# Side-chain choices for a nanobody against beta-microseminoprotein

The site on beta-microseminoprotein poses a mixed chemical problem. Its strands and loops present nonpolar side chains among small polar residues, charges and exposed backbone. A binder has to cover the greasy parts without stranding the polar ones.

Target sequence: MKSLLGTLVVLATFVTLCNSQCYLIPNKNVALNECQDLDGVSHPLNSVWKTKDCKECTCGQDAISCCNTAAIPVDYDTDKCQKIFNTETCTFTVVEKKDPGKTCAVTGWVL

Starting nanobody: QVQLVESGGGLVQAGGSLRLSCAASGSTFSIRFMGWYRQAPGKQRDFLAVINRLGGATYADSVKGRFTISRDNAKNTAYLQMNSLKVEDTAVYYCAANLFGNPATYYWGQGTQVTVSS

Here is the predicted structure of the unmutated complex.
């Protein structure tokens, strides 16, 4: 089956999920100058925090905005190289399949 | 809603260093990534580095180890420290940013020229 990119092109004609790096959670606590996240934790207006799944969230007046923290590599030699996600740093690296200690050139990233 | 102004470009000998700055103004609280790109004459604009508000950085392989991106959120300014410069680094360097809530929209500076002489 084609990569996720091929599938997302078809889905993008009906939904806008393929290019979204961010999602919104409506703010129920506007009057309190704070946001309550989905786990029930309160965050001050204009604060920024990192989630366990490597999102970066901010409390805005109307909504929490959560975005991916990692640039996604999209233009590299997929035959010889693979992307690896590091959960400690929340970053992708692209390395050789035969020797993961060696990095590969990446000429395109999605933010 | 955001303006970006680059500074710090100029003429430098190969092997030398420069530090570029990108000052953001306007609705700067919403800035998500700040980054650096470059464009040599007749070529496409190349990605160099980006940094998020929490300090996570990603680099193009062509500059990894030589260039360092950093960010001062209080000043809404990103920096690119460029060491061990090569003639091939000659280009116009552009600052870029995107925002929370609308990450598909990129804001660009006017660019600053970096020329590396042999």
């Amino acid at each position: 089956m084609k990569s996720l990119l091929g599938t997302l092109v078809v889905l993008a004609t009906f939904v806008t999920l393929c290019n979204s790096q961010c999602y919104l959670i409506p703010n129920k606590n506007v009057a309190l100058n704070e946001c309550q996240d989905l786990d029930g934790v309160s965050h001050p207006l204009n604060s920024v925090w990192k989630t366990k799944d490597c999102k970066e969230c901010t409390c805005g007046q109307d909504a929490i905005s959560c975005c991916n923290t990692a640039a996604i590599p999209v233009d590299y030699d997929t035959d010889k190289c693979q992307k690896i996600f590091n959960t400690e740093t929340c970053t992708f690296t692209v390395v050789e399949k035969k020797d993961p200690g060696k990095t590969c050139a990446v000429t395109g990233w999605v933010l | 809603q955001v303006q970006l102004v680059e500074s710090g470009g100029g003429l430098v000998q190969a092997g030398g260093s420069l530090r570029l700055s990108c000052a953001a103004s306007g609705s700067t609280f919403s800035i998500r990534f700040m980054g650096w790109y470059r464009q040599a004459p007749g070529k496409q604009r190349d990605f160099l580095a980006v940094i998020n508000r929490l300090g996570g950085a990603t680099y193009a392989d062509s500059v990894k180890g030589r260039f360092t991106i950093s960010r001062d959120n209080a000043k809404n300014t990103a920096y690119l420290q460029m060491n061990s410069l090569k003639v091939e680094d000659t280009a116009v360097y552009y600052c870029a940013a995107n925002l929370f809530g609308n990450p598909a929209t990129y804001y660009w500076g006017q660019g600053t020229q970096v020329t590396v002489s042999s």

All structures and binding effects here are computed, with a model judging each interface, and none is measured. Numbering is sequential along each chain, not by an antibody scheme. Every replacement is in the binder, and each mutant is compared with the parent, the best design up to that point.

## 1. Positions 53 and 103

R to K at position 53 with P to A at position 103 is predicted to diminish binding. In the parent, binder R53 in CDR2 lies against target E56, and P103 in CDR3 rests on target C22. Lysine keeps the charge but loses the flat guanidinium, while alanine loosens the backbone. Either could matter, but the mutant has no reliable pose to inspect.

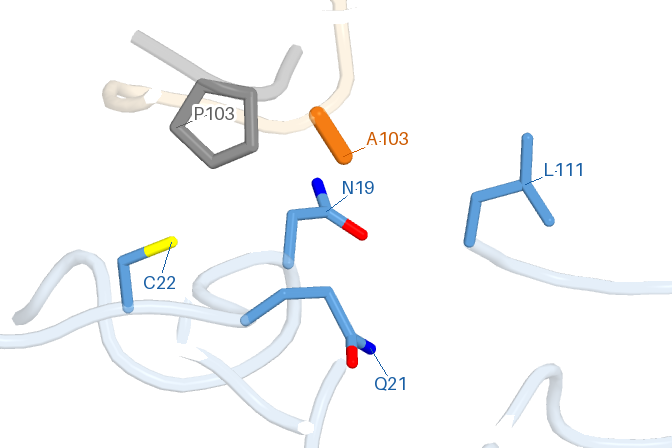
P to A at position 103, overlaid on the parent's pose near target C22, with the old side chain gray, the new one orange and target residues blue. These views use one predicted model apiece and draw its polar contacts as dashes; some don't hold up in repeat predictions, and the text doesn't count them.

## 2. Positions 58 and 100

With T to W at position 58 and F to Q at position 100, the mutant is less likely to bind, by the model. The parent's T58 meets target W109, and its F100 covers target E56, T58 and C67. The model cannot place the mutant confidently. Tryptophan may crowd its neighbor, or glutamine may be a poor substitute for the nonpolar ring.

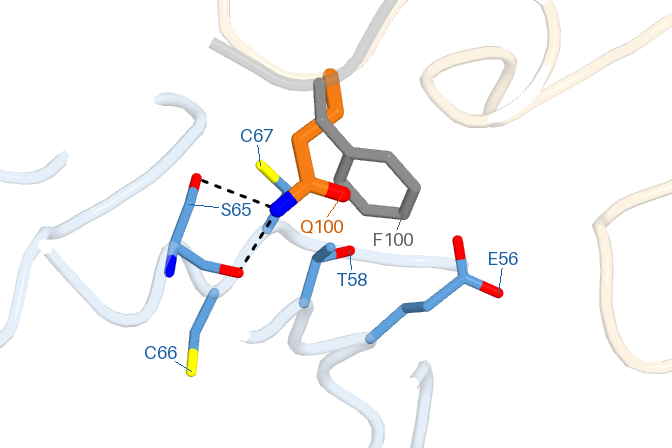
F to Q at position 100, with target E56, T58 and C67.

## 3. Positions 32 and 59

Combining R to T at position 32 and Y to R at position 59 is inferior by the score. Binder R32, in CDR1, lies along target C22 and C67 and hydrogen-bonds to the target's N68 backbone, whereas binder Y59 has no steady contact. Threonine's short reach is the likelier culprit, though no dependable pose confirms it.

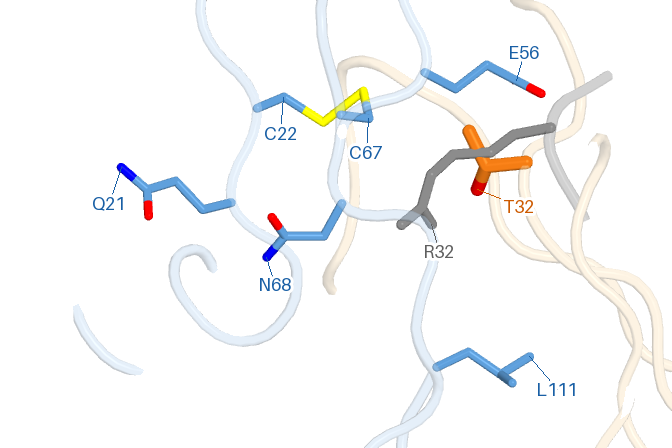
R to T at position 32, with target C22, C67 and N68.

## 4. Positions 32 and 101

The model expects weaker binding from R to G at position 32 plus G to F at position 101. Glycine removes the side chain that reaches target C22, C67 and N68. Phenylalanine adds bulk where the parent makes only a backbone hydrogen bond to target S65. The pose is uncertain, and the two effects cannot be separated.

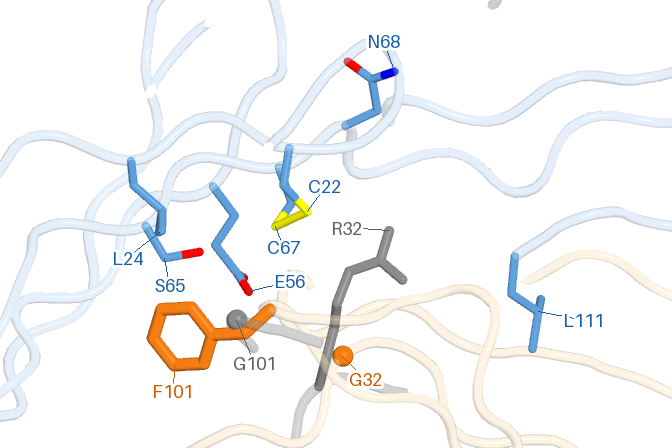
R to G at position 32 and G to F at position 101, with target C22, S65, C67 and N68.

## 5. Positions 53 and 100

R to K at position 53 and F to L at position 100 make binding less likely, by the model. Both parent residues touch target E56, and both replacements keep their chemical class while changing shape. No credible pose emerges, suggesting that charge or hydrophobicity alone is insufficient at one or both positions.

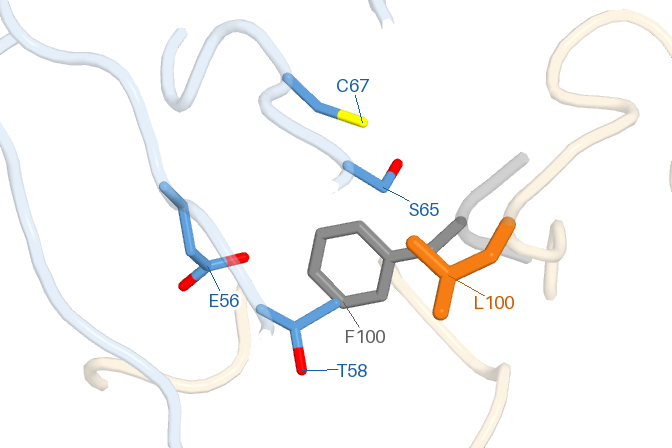
F to L at position 100, overlaid on the parent's pose beside target E56, T58 and C67.

## 6. Positions 53 and 101

R to Y at position 53 with G to L at position 101 is predicted to boost binding greatly. Where arginine lay against target E56, Y53 covers target V48 and bonds to E56 through its backbone. L101 trades glycine's backbone bond for packing against target T58, G60 and S65.

Binder F100 now makes a backbone bond to S65 and also reaches V48, while binder S30 bonds to the target's N46 backbone. Broader nonpolar coverage plausibly explains the gain, though neither replacement is tested alone. This mutant becomes the parent.

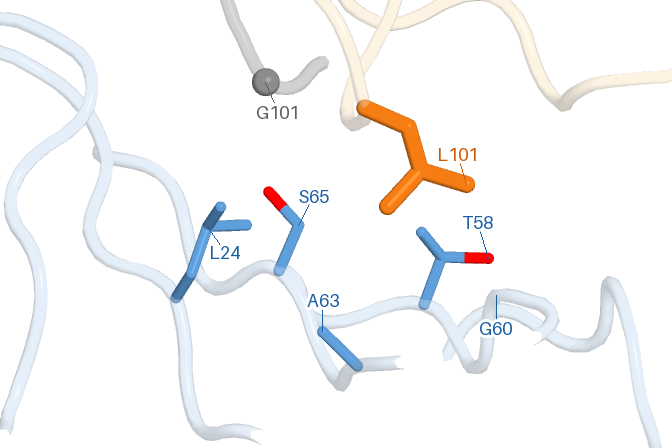
G to L at position 101, with target T58, G60 and S65.

## 7. Positions 32 and 106

A mutant with R to P at position 32 and Y to T at position 106 is far inferior by the score, and its placement is unreliable. Proline cannot supply arginine's hydrogen bond to target N68 and may distort CDR1. Threonine offers less surface than the tyrosine that touches target L111.

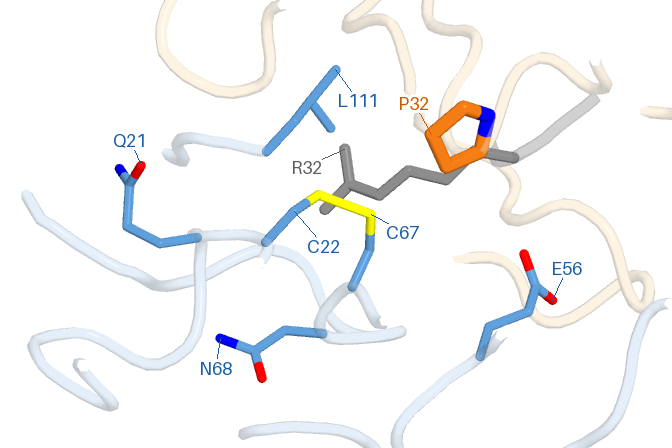
R to P at position 32, with target C22, C67 and N68.

## 8. Positions 33 and 100

F to N at position 33 and F to S at position 100 sharply diminish predicted binding. The parent's F33 covers target T69, A70 and L111, and its F100 spans target V48, E56, T58 and C67. Small polar groups probably leave both patches uncovered, although the model finds no convincing pose.

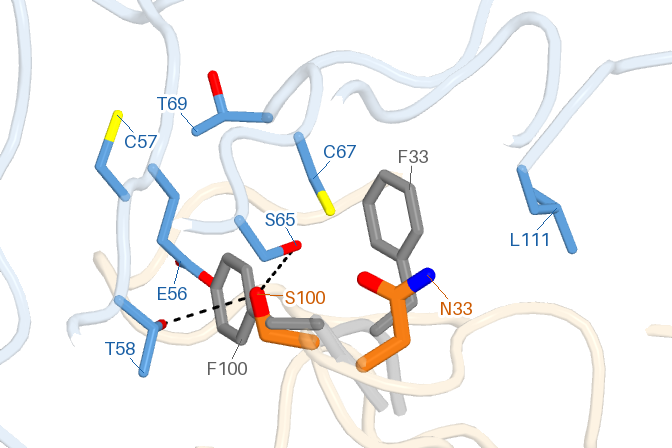
F to S at position 100 and F to N at position 33, with target E56, T58, C67, T69 and L111.

## 9. Positions 53 and 101

Y to L at position 53 paired with L to D at position 101 is much less likely to bind, by the model. L53 keeps tyrosine's contact with target V48 and its backbone bond to E56, but D101 loses all of leucine's steady contacts. The binder's S30 bond to N46 and F100 contact with V48 also disappear. Aspartate is the stronger suspect, since its charge is costly to bury against uncharged target residues.

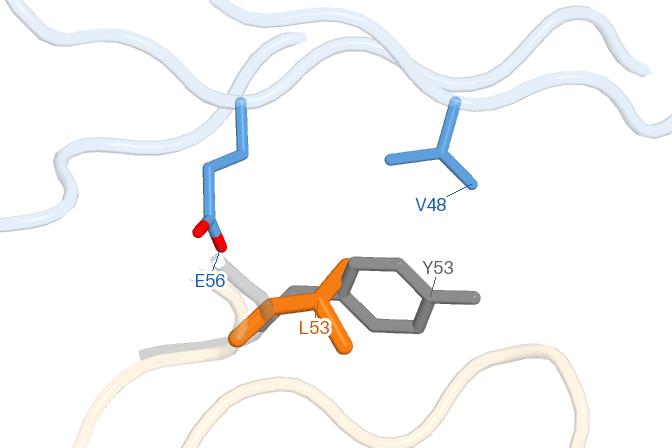
Y to L at position 53, with target V48 and E56.

## 10. Positions 30 and 32

Predicted binding falls steeply with S to G at position 30 and R to K at position 32. G30 loses the bond to target N46. K32 still bonds to the target's N68 backbone but no longer lies on C22 and C67. The pose shifts, and CDR3 gives up contacts with target T58, G60 and S65. Arginine's packing may therefore help position the whole binder.

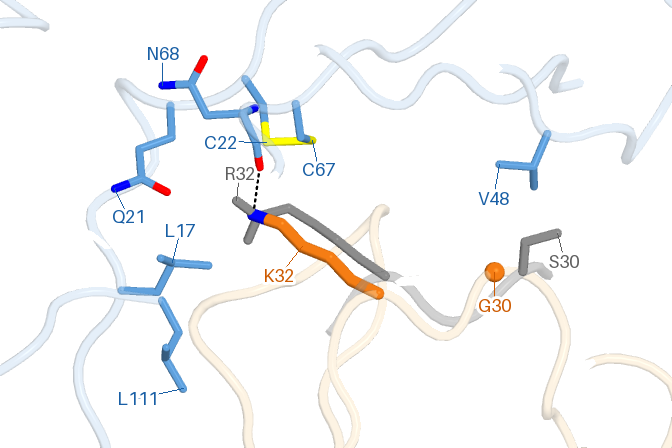
R to K at position 32 and S to G at position 30, with target C22, V48, C67 and N68.

## 11. Positions 32 and 101

R to N at position 32 with L to I at position 101 is predicted to diminish binding severely, leaving no trustworthy pose. Asparagine can donate hydrogen bonds but may not reach target N68. Isoleucine branches closer to the backbone than leucine and may fit differently over target T58 and S65.

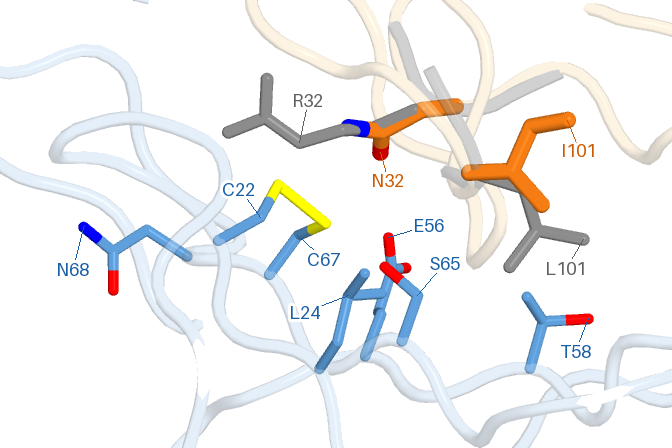
R to N at position 32 and L to I at position 101, overlaid on the parent's pose near target T58, S65, C67 and N68.

## 12. Positions 53 and 100

Y to F at position 53 and F to Y at position 100 give a greatly inferior mutant by the score. Both rings keep their contacts, and Y100 even adds a hydrogen bond to target E56. The contacts do not explain the loss. One possibility is that burying the new hydroxyl costs more than its bond returns.

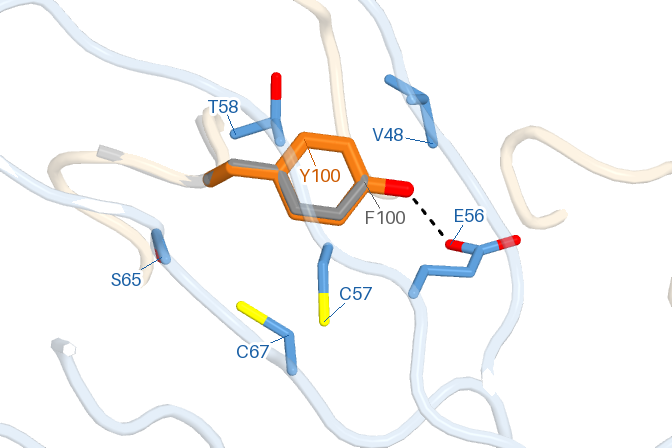
F to Y at position 100, with target V48, E56, T58 and C67.

## 13. Positions 56 and 100

G to A at position 56 alongside F to Y at position 100 is far less likely to bind, by the model. Binder G56 only grazes target T89 and T91, and alanine makes no steady contact. Y100 again bonds to target E56. Binder N52 gains a bond to E56 and L54 reaches V48, but Y53 loses its backbone bond and F33 leaves target T69. Two large losses now share Y100, which implicates it without isolating it.

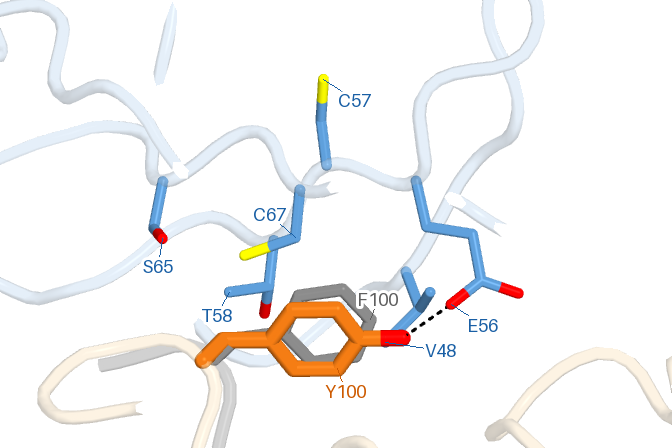
F to Y at position 100, with target V48, E56, S65 and C67.

## 14. Positions 32 and 33

The model predicts much weaker binding for R to T at position 32 with F to L at position 33. These CDR1 neighbors together cover the target's C67 to A70 stretch, plus C22 and L111. Shrinking both probably loosens that hold, but the pose is too uncertain to show it.

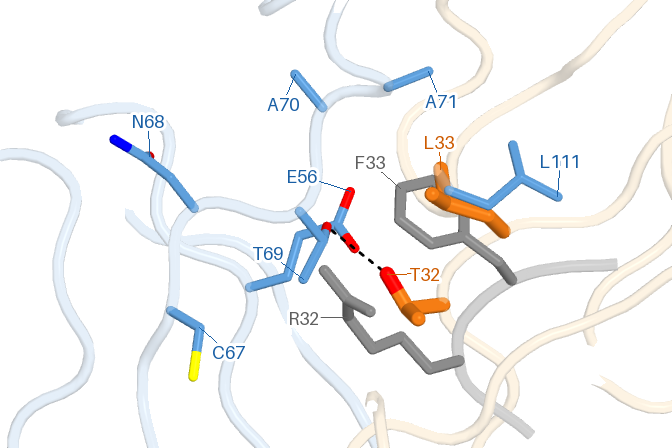
F to L at position 33 and R to T at position 32, with target C67, N68, T69, A70 and L111.

## 15. Positions 30 and 106

S to T at position 30 with Y to L at position 106 is far superior by the score. T30 gives up serine's bond to target N46 and only brushes target N46, V48 and T58. L106 touches target L111 more lightly than tyrosine does. Binder T58 also loses target A71, and L101 loses target G60. These thinner contacts do not account for the gain, and neither replacement can be credited alone. Both carry forward in the new parent.

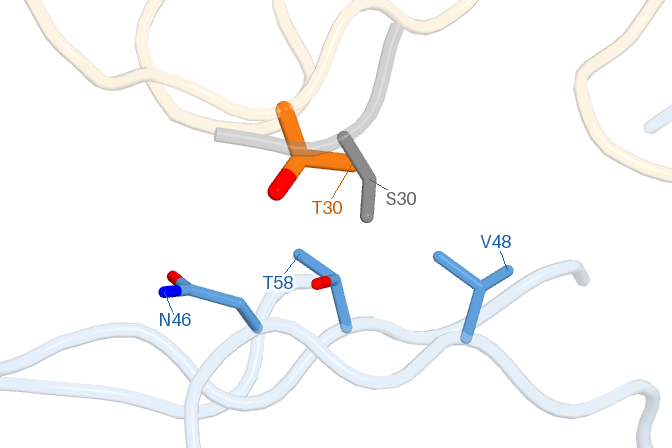
S to T at position 30, with target N46, V48 and T58.

## 16. Positions 32 and 54

R to F at position 32 and L to V at position 54 are predicted to diminish binding heavily. Phenylalanine has no side-chain donor for target N68. Valine is shorter than the parent's L54, which spans target V48, K50 and E56 and bonds to E56 through its backbone. Without a settled pose, either explanation remains possible.

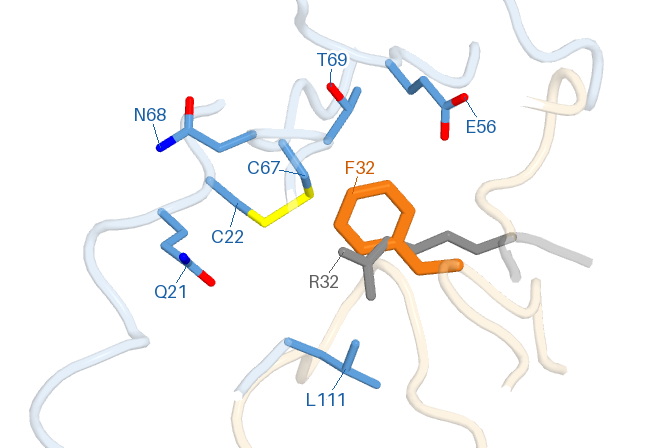
R to F at position 32, with target C22, C67 and N68.

## 17. Positions 53 and 58

With Y to F at position 53 and T to K at position 58, binding is much less likely, by the model, and the pose is unresolved. F53 keeps its contacts with target V48 and E56 in mutant 12, so suspicion leans toward the long, charged lysine beside target W109. Both F53 mutants lose heavily, however, so the missing hydroxyl may also matter.

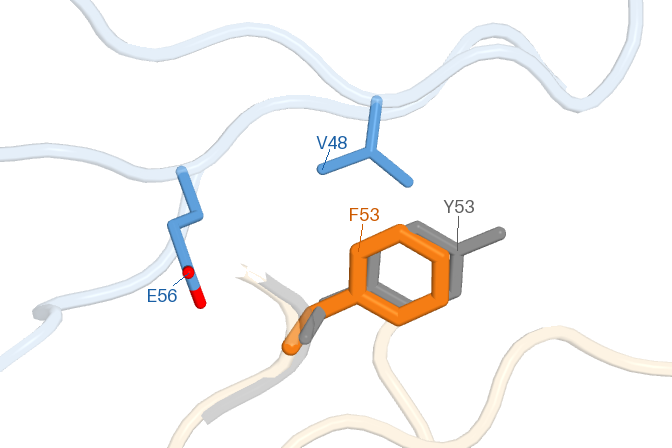
Y to F at position 53, with target V48 and E56.

## 18. Positions 53 and 100

Y to P at position 53 plus F to I at position 100 is inferior by the score. Both residues leave target V48. P53 meets target E56 and T69, while I100 contacts target E56, C57, T58, S65 and C67 and keeps its backbone bond.

Binder N52 and L54 lose their hold on E56, but T30 gains target V48, F33 gains A71, and N52 bonds to the T89 backbone. This repacking may explain why the drop is less severe than for other position 100 mutants made after Y53 and L101 were adopted.

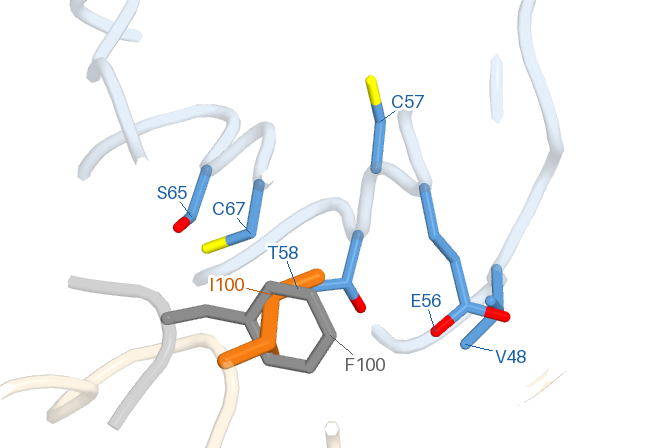
F to I at position 100, with target E56, C57, T58, S65 and C67.

## 19. Positions 103 and 104

P to L at position 103 with A to Q at position 104 greatly diminishes predicted binding. L103 keeps proline's contact with target C22 and adds packing and a backbone bond to target N19. Q104 skims target L17, where alanine has no steady contact. The added contacts do not explain the decline, though losing proline's rigidity might.

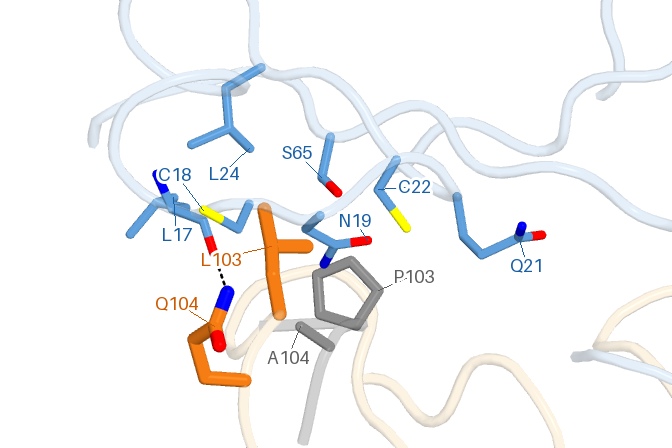
P to L at position 103 and A to Q at position 104, with target L17, N19 and C22.

## What the predictions favor

The best design overall is mutant 15, which carries T30, Y53, L101 and L106. It is far superior to the start by the score, and its interface is modelled with confidence.

Final nanobody: QVQLVESGGGLVQAGGSLRLSCAASGSTFTIRFMGWYRQAPGKQRDFLAVINYLGGATYADSVKGRFTISRDNAKNTAYLQMNSLKVEDTAVYYCAANLFLNPATLYWGQGTQVTVSS

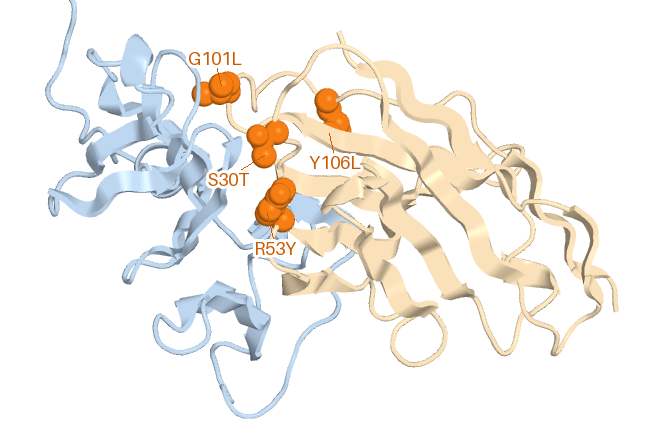
The final complex, with the target pale blue, the binder pale orange and side chains that differ from the start as orange spheres.

Because replacements come in pairs, preferences at single positions are inferences. The predictions favor arginine at binder position 32, long enough to lie across target C22 and C67 and donate a bond to the N68 backbone. Every mutant that replaces it does worse. They also favor phenylalanine at 33, over target T69, A70 and L111, and at 100, over target V48, E56, T58 and C67.

In CDR2, the favored arrangement has Y53 and L54 covering target V48 and bonding to E56 through their backbones, with N52 bonding to the target's T69 backbone. Binder F47 and T58 meet target W109, and binder V50 meets L111. In CDR3, leucine at 101 rests on target S65, and proline at 103 on target C22. T30 and L106 are favored as a pair despite their light contacts.

The predictions argue against shortening R32, shrinking or adding polarity to either central phenylalanine, placing aspartate at 101, and putting a large side chain at binder position 58. Conservative swaps are not automatically safe here, and an extra hydrogen bond does not guarantee better predicted binding.